Researcher: The target is a PRD domain-containing protein from Clostridioides difficile: MNAQLSEGHTLASDITKLIQEVLSIVRYHFRIEFHEESVFYYRFIMHLKFFAQRLLLDSAHEGETDKELLSIIKSKYNKEFECVVKIKNFIKKQYNYILTDDELIYLTIHLAKVVKDSNM

The starting minibinder is: QNSAREYIEDIASKMLPALRALVRRNAGEDSEDARLEVPFLVELFVDALLDIAEDLEEREDDDDDDDSSSSSLLSFAFSQVLKIISRLAR

A model of the two together, with the target as the first chain:
Amino acid sequence: MNAQLSEGHTLASDITKLIQEVLSIVRYHFRIEFHEESVFYYRFIMHLKFFAQRLLLDSAHEGETDKELLSIIKSKYNKEFECVVKIKNFIKKQYNYILTDDELIYLTIHLAKVVKDSNM
Amino acid sequence: QNSAREYIEDIASKMLPALRALVRRNAGEDSEDARLEVPFLVELFVDALLDIAEDLEEREDDDDDDDSSSSSLLSFAFSQVLKIISRLAR
Repeated sequence: MNAQLSEGHTLASDITKLIQEVLSIVRYHFRIEFHEESVFYYRFIMHLKFFAQRLLLDSAHEGETDKELLSIIKSKYNKEFECVVKIKNFIKKQYNYILTDDELIYLTIHLAKVVKDSNM
Repeated sequence: QNSAREYIEDIASKMLPALRALVRRNAGEDSEDARLEVPFLVELFVDALLDIAEDLEEREDDDDDDDSSSSSLLSFAFSQVLKIISRLAR
């Protein structure tokens, strides 16, 4: 049942790998270097950690978000949402997890803040 | 003017269920990490609401006026933030 992989695959290492994969998508999409000492980067990493923990523990559930809210956020942060779509597709393919509308929204907002900080 | 306030209020009303869904998801984990995530989520949504209100204020003819203490779109957006926080604190 458990123990499918006993070496090199702890929860902590899987979380780190997922975070690194997402950061690579962002870095490539925007062609930026993160300011790794900034509070915006720290908060983004913590957010990705919470997301990764939930994803790897397979906590699927329905969102309660109005589609109009997602549309508003897409319109406000369009460039960042394009990157979040790449993250969504990657996560679906690699982890068989479908990001909820709520997760799309907060990833988009958070990405907008960290990308803005990185372009300074 | 009234339509901008209605728009901001509508967005806030849609944000609350989204935040509750995320809080419920994390509460099922019953961990210190889940408790730390809630403030981060609230902060993100608050920031987006204020960014939207700021955009709308820049479009308004009268918003450079000093009556901003109770009539500005940013002041109204802060009142909506307080409602969100209050309702999540249960």

Modeller: None of these binders has been made or tested; all structures and binding effects are predictions.

Researcher: What does D33N+L44F do? In the binder's second helix, Asp33 grazes target Phe50, and Leu44 packs against target Tyr106, Ile109 and His110.

Modeller: Computed binding goes down sharply, and no reliable pose emerges. Phenylalanine may be too bulky for leucine's place, though the lost charge could also matter.

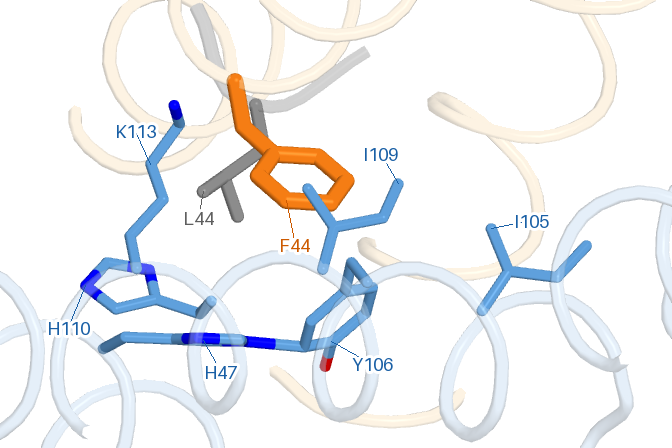
L44F overlaid on the earlier pose, with the old side chain gray, the new one orange, and target residues including Tyr106, Ile109 and His110 blue. Dashes in these pictures mark polar contacts in a single prediction; the text goes by what most predictions agree on, which may be fewer bonds.

Researcher: L44S+D51M changes the same leucine, along with binder Asp51, which hydrogen-bonds to target Tyr77.

Modeller: The pair is predicted to destabilize the complex greatly, leaving the binder's placement uncertain. Serine offers little nonpolar surface and methionine is a poor hydrogen-bond partner, so either could be responsible.

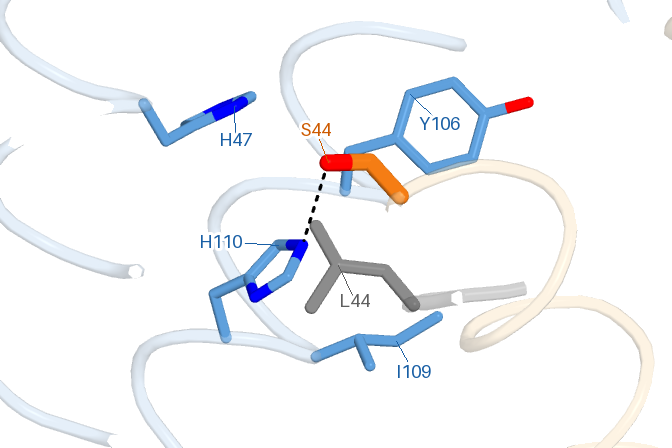
L44S beside target Tyr106, Ile109 and His110.

Researcher: And F40D+L41R? Both sit in the second helix, with no consistent target contact.

Modeller: Predicted affinity is higher, and this design becomes the incumbent. Asp40 hydrogen-bonds to target His110 and Arg41 lies against target Tyr106, while binder Leu22 loses Tyr106 and binder Glu37 loses target Phe50. Two idle hydrophobic residues give way to polar ones with partners, which probably helps, but their shares cannot be separated.

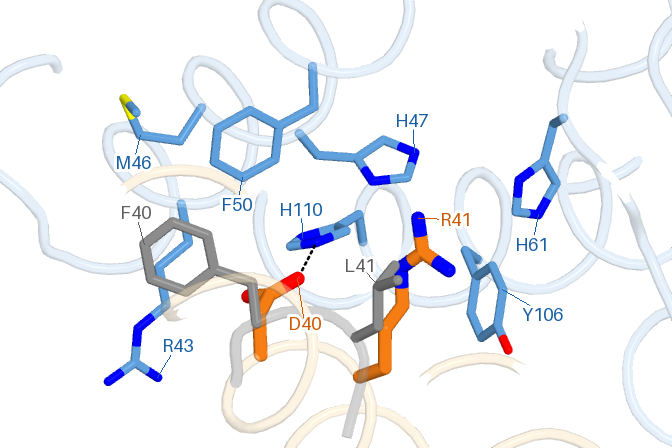
F40D+L41R near target Arg43, Tyr106 and His110.

Researcher: How about R25Y+A48M? First-helix Arg25 hydrogen-bonds to target His61, near the like-charged target Arg54. Second-helix Ala48 sits against target Tyr77 and Ile109.

Modeller: Computed binding drops steeply. Tyr25 rests on Arg54 and His61, Met48 additionally reaches target Ile73, and binder Arg41 gains a salt bridge to target Asp102. Despite the extra contacts, methionine may crowd a tight spot, or the lost hydrogen bond may count.

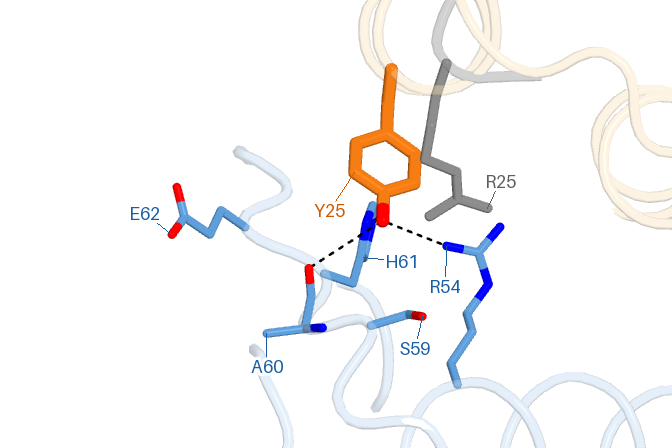
R25Y beside target Arg54 and His61.

Researcher: Y7I+R41Y alters first-helix Tyr7, which just brushes target Ile72, and Arg41, which lies on target Tyr106.

Modeller: Predicted affinity is much lower. Ile7 finds no steady partner, Tyr41 still meets Tyr106, and binder Ala48 loses target Tyr77. Arginine may offer something a ring cannot, but the change at position 7 clouds that inference.

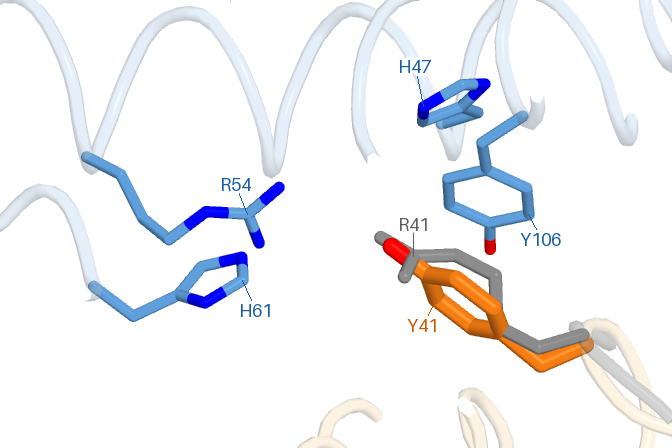
R41Y near target Arg54, His61 and Tyr106.

Researcher: What about K14L+L44A? First-helix Lys14 forms a salt bridge with target Glu68, and Leu44 covers the target's Tyr106, Ile109 and His110 patch.

Modeller: Computed binding falls a long way, with no trustworthy pose. Removing a charge pair and shrinking a hydrophobic contact are both plausible causes.

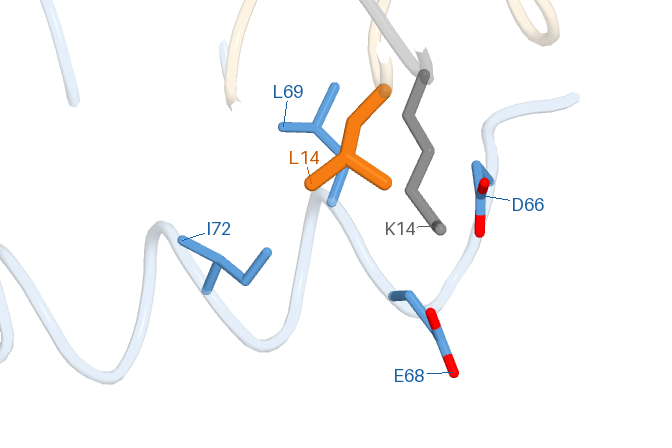
K14L beside target Asp66, Glu68 and Leu69.

Researcher: D10E+E29Q changes first-helix Asp10 and loop residue Glu29, neither in regular contact with the target.

Modeller: Predicted affinity is essentially unchanged, so the incumbent stays. Glu10 comes near the like-charged target Glu68, and Gln29 stays free. Both mutations are conservative and peripheral, which probably explains the tolerance.

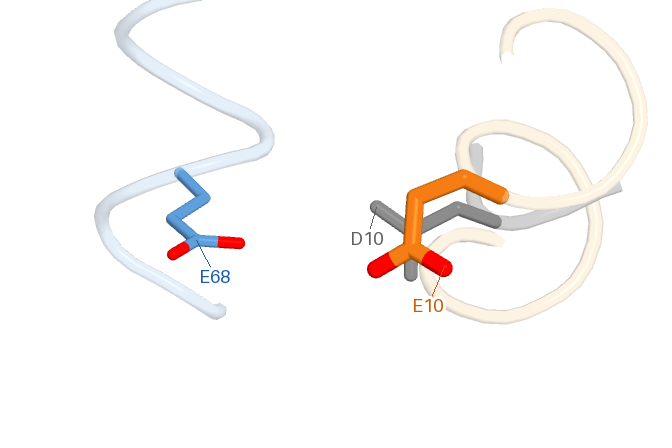
D10E near target Glu68.

Researcher: What happens with A48L alone, where alanine meets target Tyr77 and Ile109?

Modeller: It is predicted to destabilize the complex severely. Leu48 keeps both contacts and adds target Ile73, but binder Phe45 loses target Ile105. As may be true of methionine, a larger side chain here seems to disturb the helix's close fit.

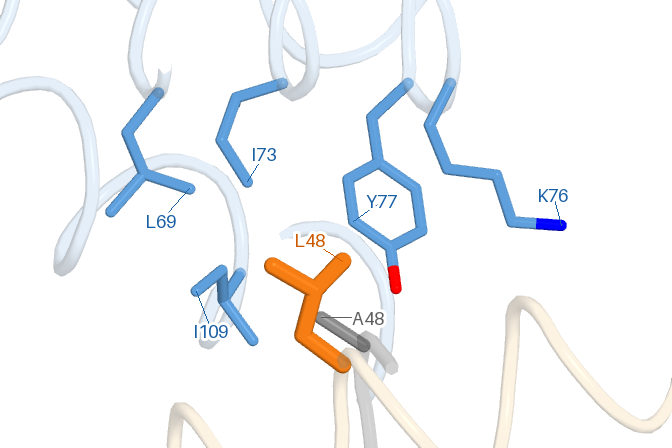
A48L among target Ile73, Tyr77 and Ile109.

Researcher: And A18N+R25Q, in the first helix? Ala18 has no stable contact, while Arg25 hydrogen-bonds to target His61 near target Arg54.

Modeller: Computed binding holds about level, and neither mutation is kept. Asn18 skims target Glu64, Leu69, Asp102 and Tyr106. Gln25 packs against His61 and retains the hydrogen bond, and binder Arg41 gains one to Tyr106. Position 25 apparently can do without its charge in this pairing.

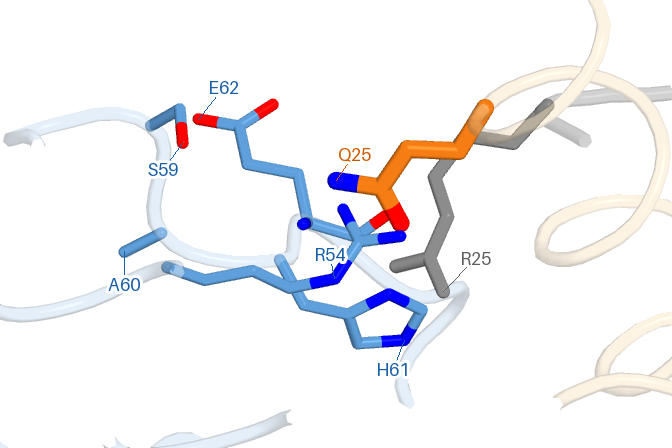
R25Q beside target Arg54 and His61.

Researcher: E29R reverses the charge on the loop glutamate, which has no steady target partner.

Modeller: Computed binding goes up, making this the incumbent. Arg29 has no lasting contact either, but target Arg54 switches its salt bridge from binder Glu37 to binder Asp33. The benefit looks indirect, perhaps from repositioning the start of the second helix.

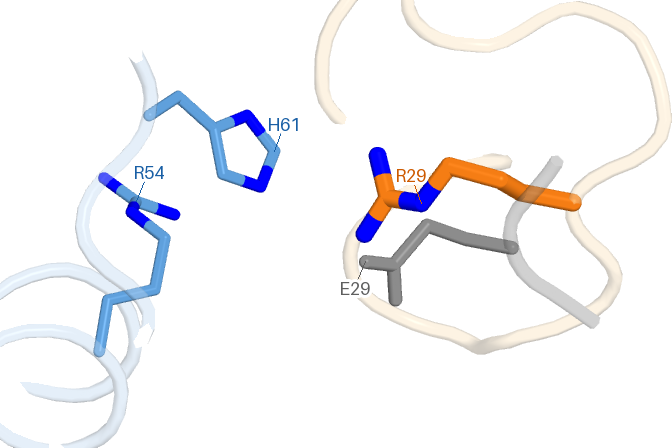
E29R with target Arg54 and His61.

Researcher: What of E32V? Second-helix Glu32 packs against target Phe50.

Modeller: Predicted affinity is lower. Val32 does not hold that contact, and target Arg54 returns from binder Asp33 to Glu37, with binder Arg29 now near its like charge. Valine is more hydrophobic but probably too short to reach the ring.

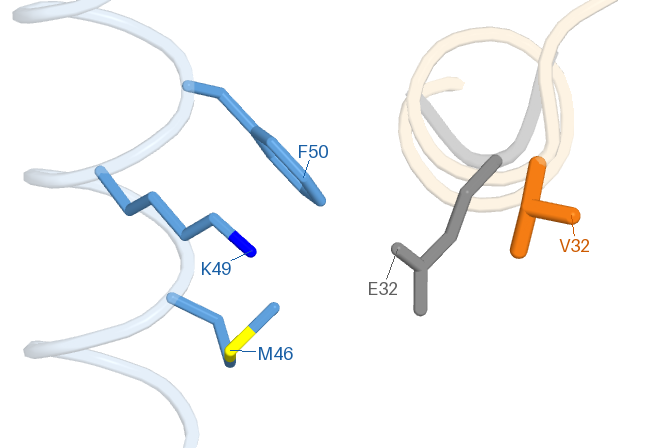
E32V near target Met46, Lys49 and Phe50.

Researcher: D55I replaces a second-helix aspartate that only lightly touches target Lys76.

Modeller: Computed binding plunges, and the binder has no dependable pose. So faint a contact hardly explains that, although the negative charge may matter near the lysine.

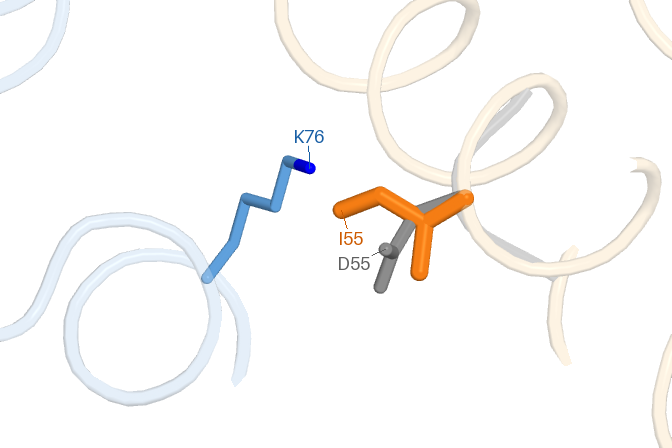
D55I overlaid on the earlier pose beside target Lys76.

Researcher: How does L44A fare by itself, trimming the leucine on target Tyr106, Ile109 and His110?

Modeller: Predicted affinity is far lower. Ala44 still touches all three, but presumably fills the space poorly. Binder Glu32 loses target Phe50, Glu37 replaces Asp33 at target Arg54, and Arg41 pairs with target Asp102. Together with the phenylalanine and serine designs, this suggests the patch suits leucine's size and shape.

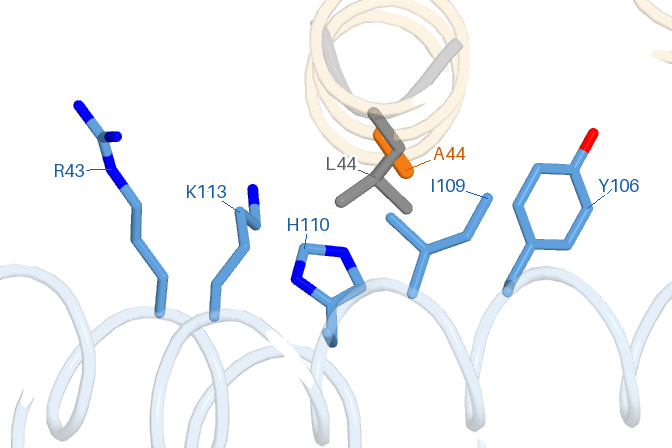
L44A facing target Tyr106, Ile109 and His110.

Researcher: And E43Y? Second-helix Glu43 makes a salt bridge with target Arg43.

Modeller: It is predicted to destabilize the complex heavily, and no convincing pose remains. Tyrosine is bulky and neutral, so it likely cannot replace the acid opposite that arginine.

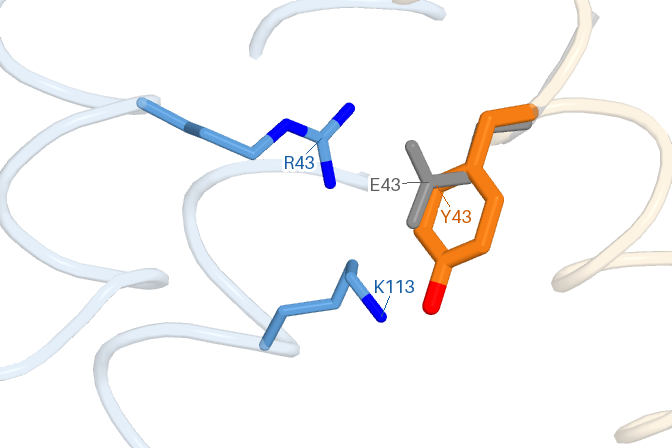
E43Y overlaid on the earlier pose near target Arg43 and Lys113.

Researcher: D47M+S68A changes second-helix Asp47, salt-bridged to target Lys113, and loop residue Ser68, which has no regular contact.

Modeller: Computed binding goes down. Met47 packs along Lys113, which now pairs with binder Asp51, and Ala68 stays unengaged. Losing the original salt bridge is the likelier cause, though it is not isolated.

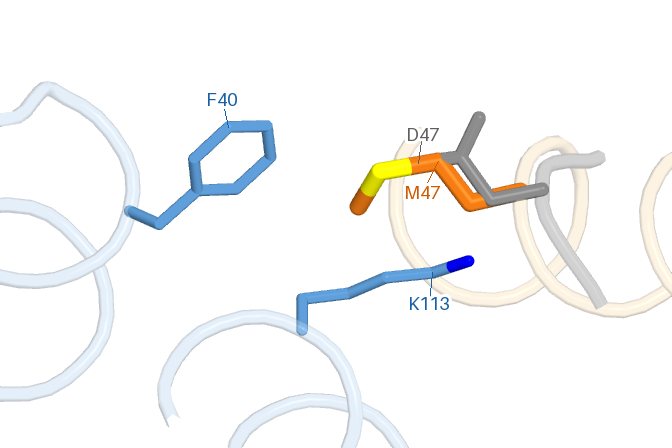
D47M near target Phe40 and Lys113.

Researcher: What about R24I+E32A? First-helix Arg24 has no consistent partner, and Glu32 rests on target Phe50.

Modeller: The combination is predicted to destabilize the complex. Neither new residue engages the target, and binder Asp33 loses target Arg54. This echoes valine at position 32, again suggesting that reach matters, though Ile24 may contribute.

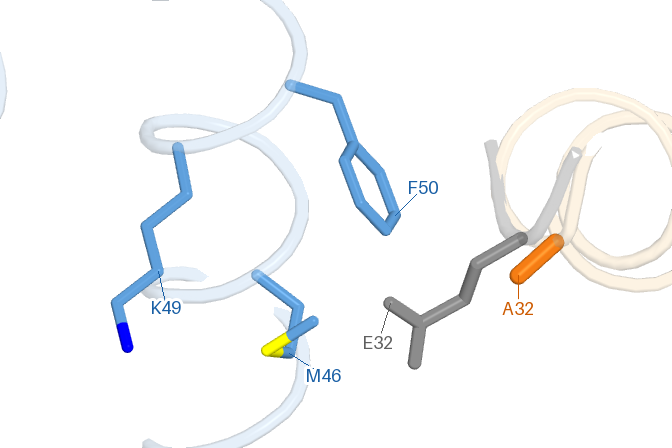
E32A near target Met46, Lys49 and Phe50.

Researcher: M15A+A48L alters first-helix Met15, which packs on target Leu69, and Ala48, against target Ile109.

Modeller: Predicted affinity is much lower, with no well-defined pose. A48L was already costly alone, so this says little about Ala15.

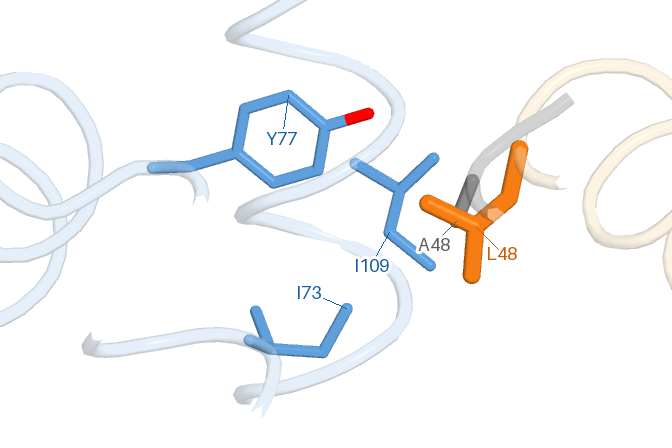
A48L beside target Ile73, Tyr77 and Ile109.

Researcher: And M15L, changing only that methionine on target Leu69?

Modeller: Computed binding goes down markedly. Leu15 still touches Leu69, so the contacts do not explain it. Methionine's flexible, unbranched chain may simply fit better.

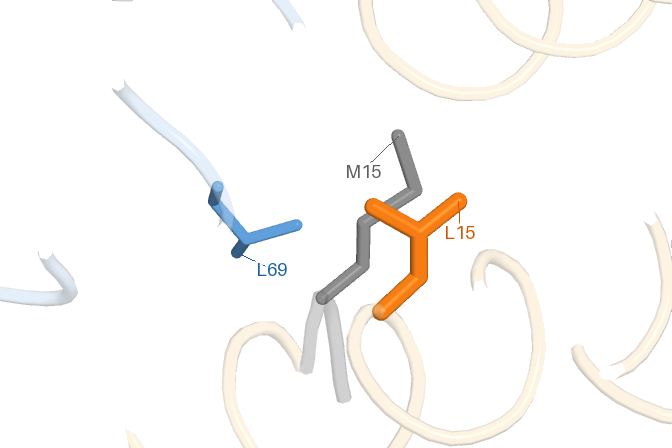
M15L beside target Leu69.

Researcher: Which design is best overall?

Modeller: The one carrying E29R+F40D+L41R, with a confidently modelled interface and far higher predicted affinity than the start: QNSAREYIEDIASKMLPALRALVRRNAGRDSEDARLEVPDRVELFVDALLDIAEDLEEREDDDDDDDSSSSSLLSFAFSQVLKIISRLAR

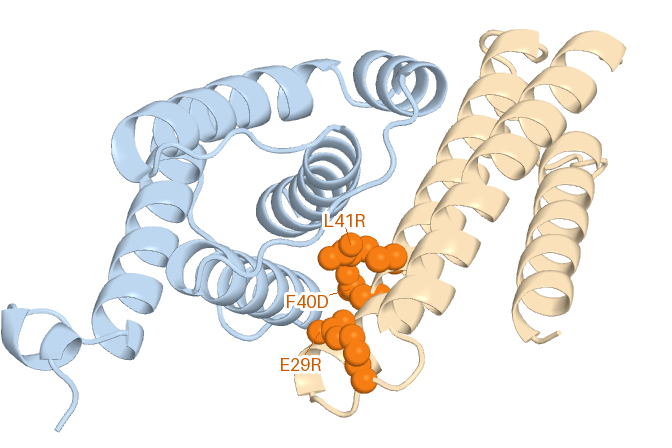
The final complex, with the target pale blue, the binder pale orange, and side chains that differ from the start as orange spheres.

Researcher: So what does this target want from a binder?

Modeller: The predictions favor a closely fitted hydrophobic center: binder Leu44 on target Tyr106, Ile109 and His110, Phe45 beside it, a small Ala48 against Ile109, and Met15 on target Leu69.

Around it, they favor complementary charges: binder Asp40 and Glu43 at target Arg43, Asp47 at Lys113, Asp33 at Arg54, Asp55 near Lys76, and Lys14 at Glu68. Binder Asp40 and Asp51 also hydrogen-bond to target His110 and Tyr77, Arg41 lies on Tyr106, Glu32 reaches Phe50, and Arg29 seems to help indirectly. Several of these preferences rest only on paired mutations or modelled contacts.

The predictions argue against enlarging position 48, shrinking 44 or 32, branching 15, or trading the interface acids for hydrophobic residues. Extra contacts alone do not promise higher computed affinity.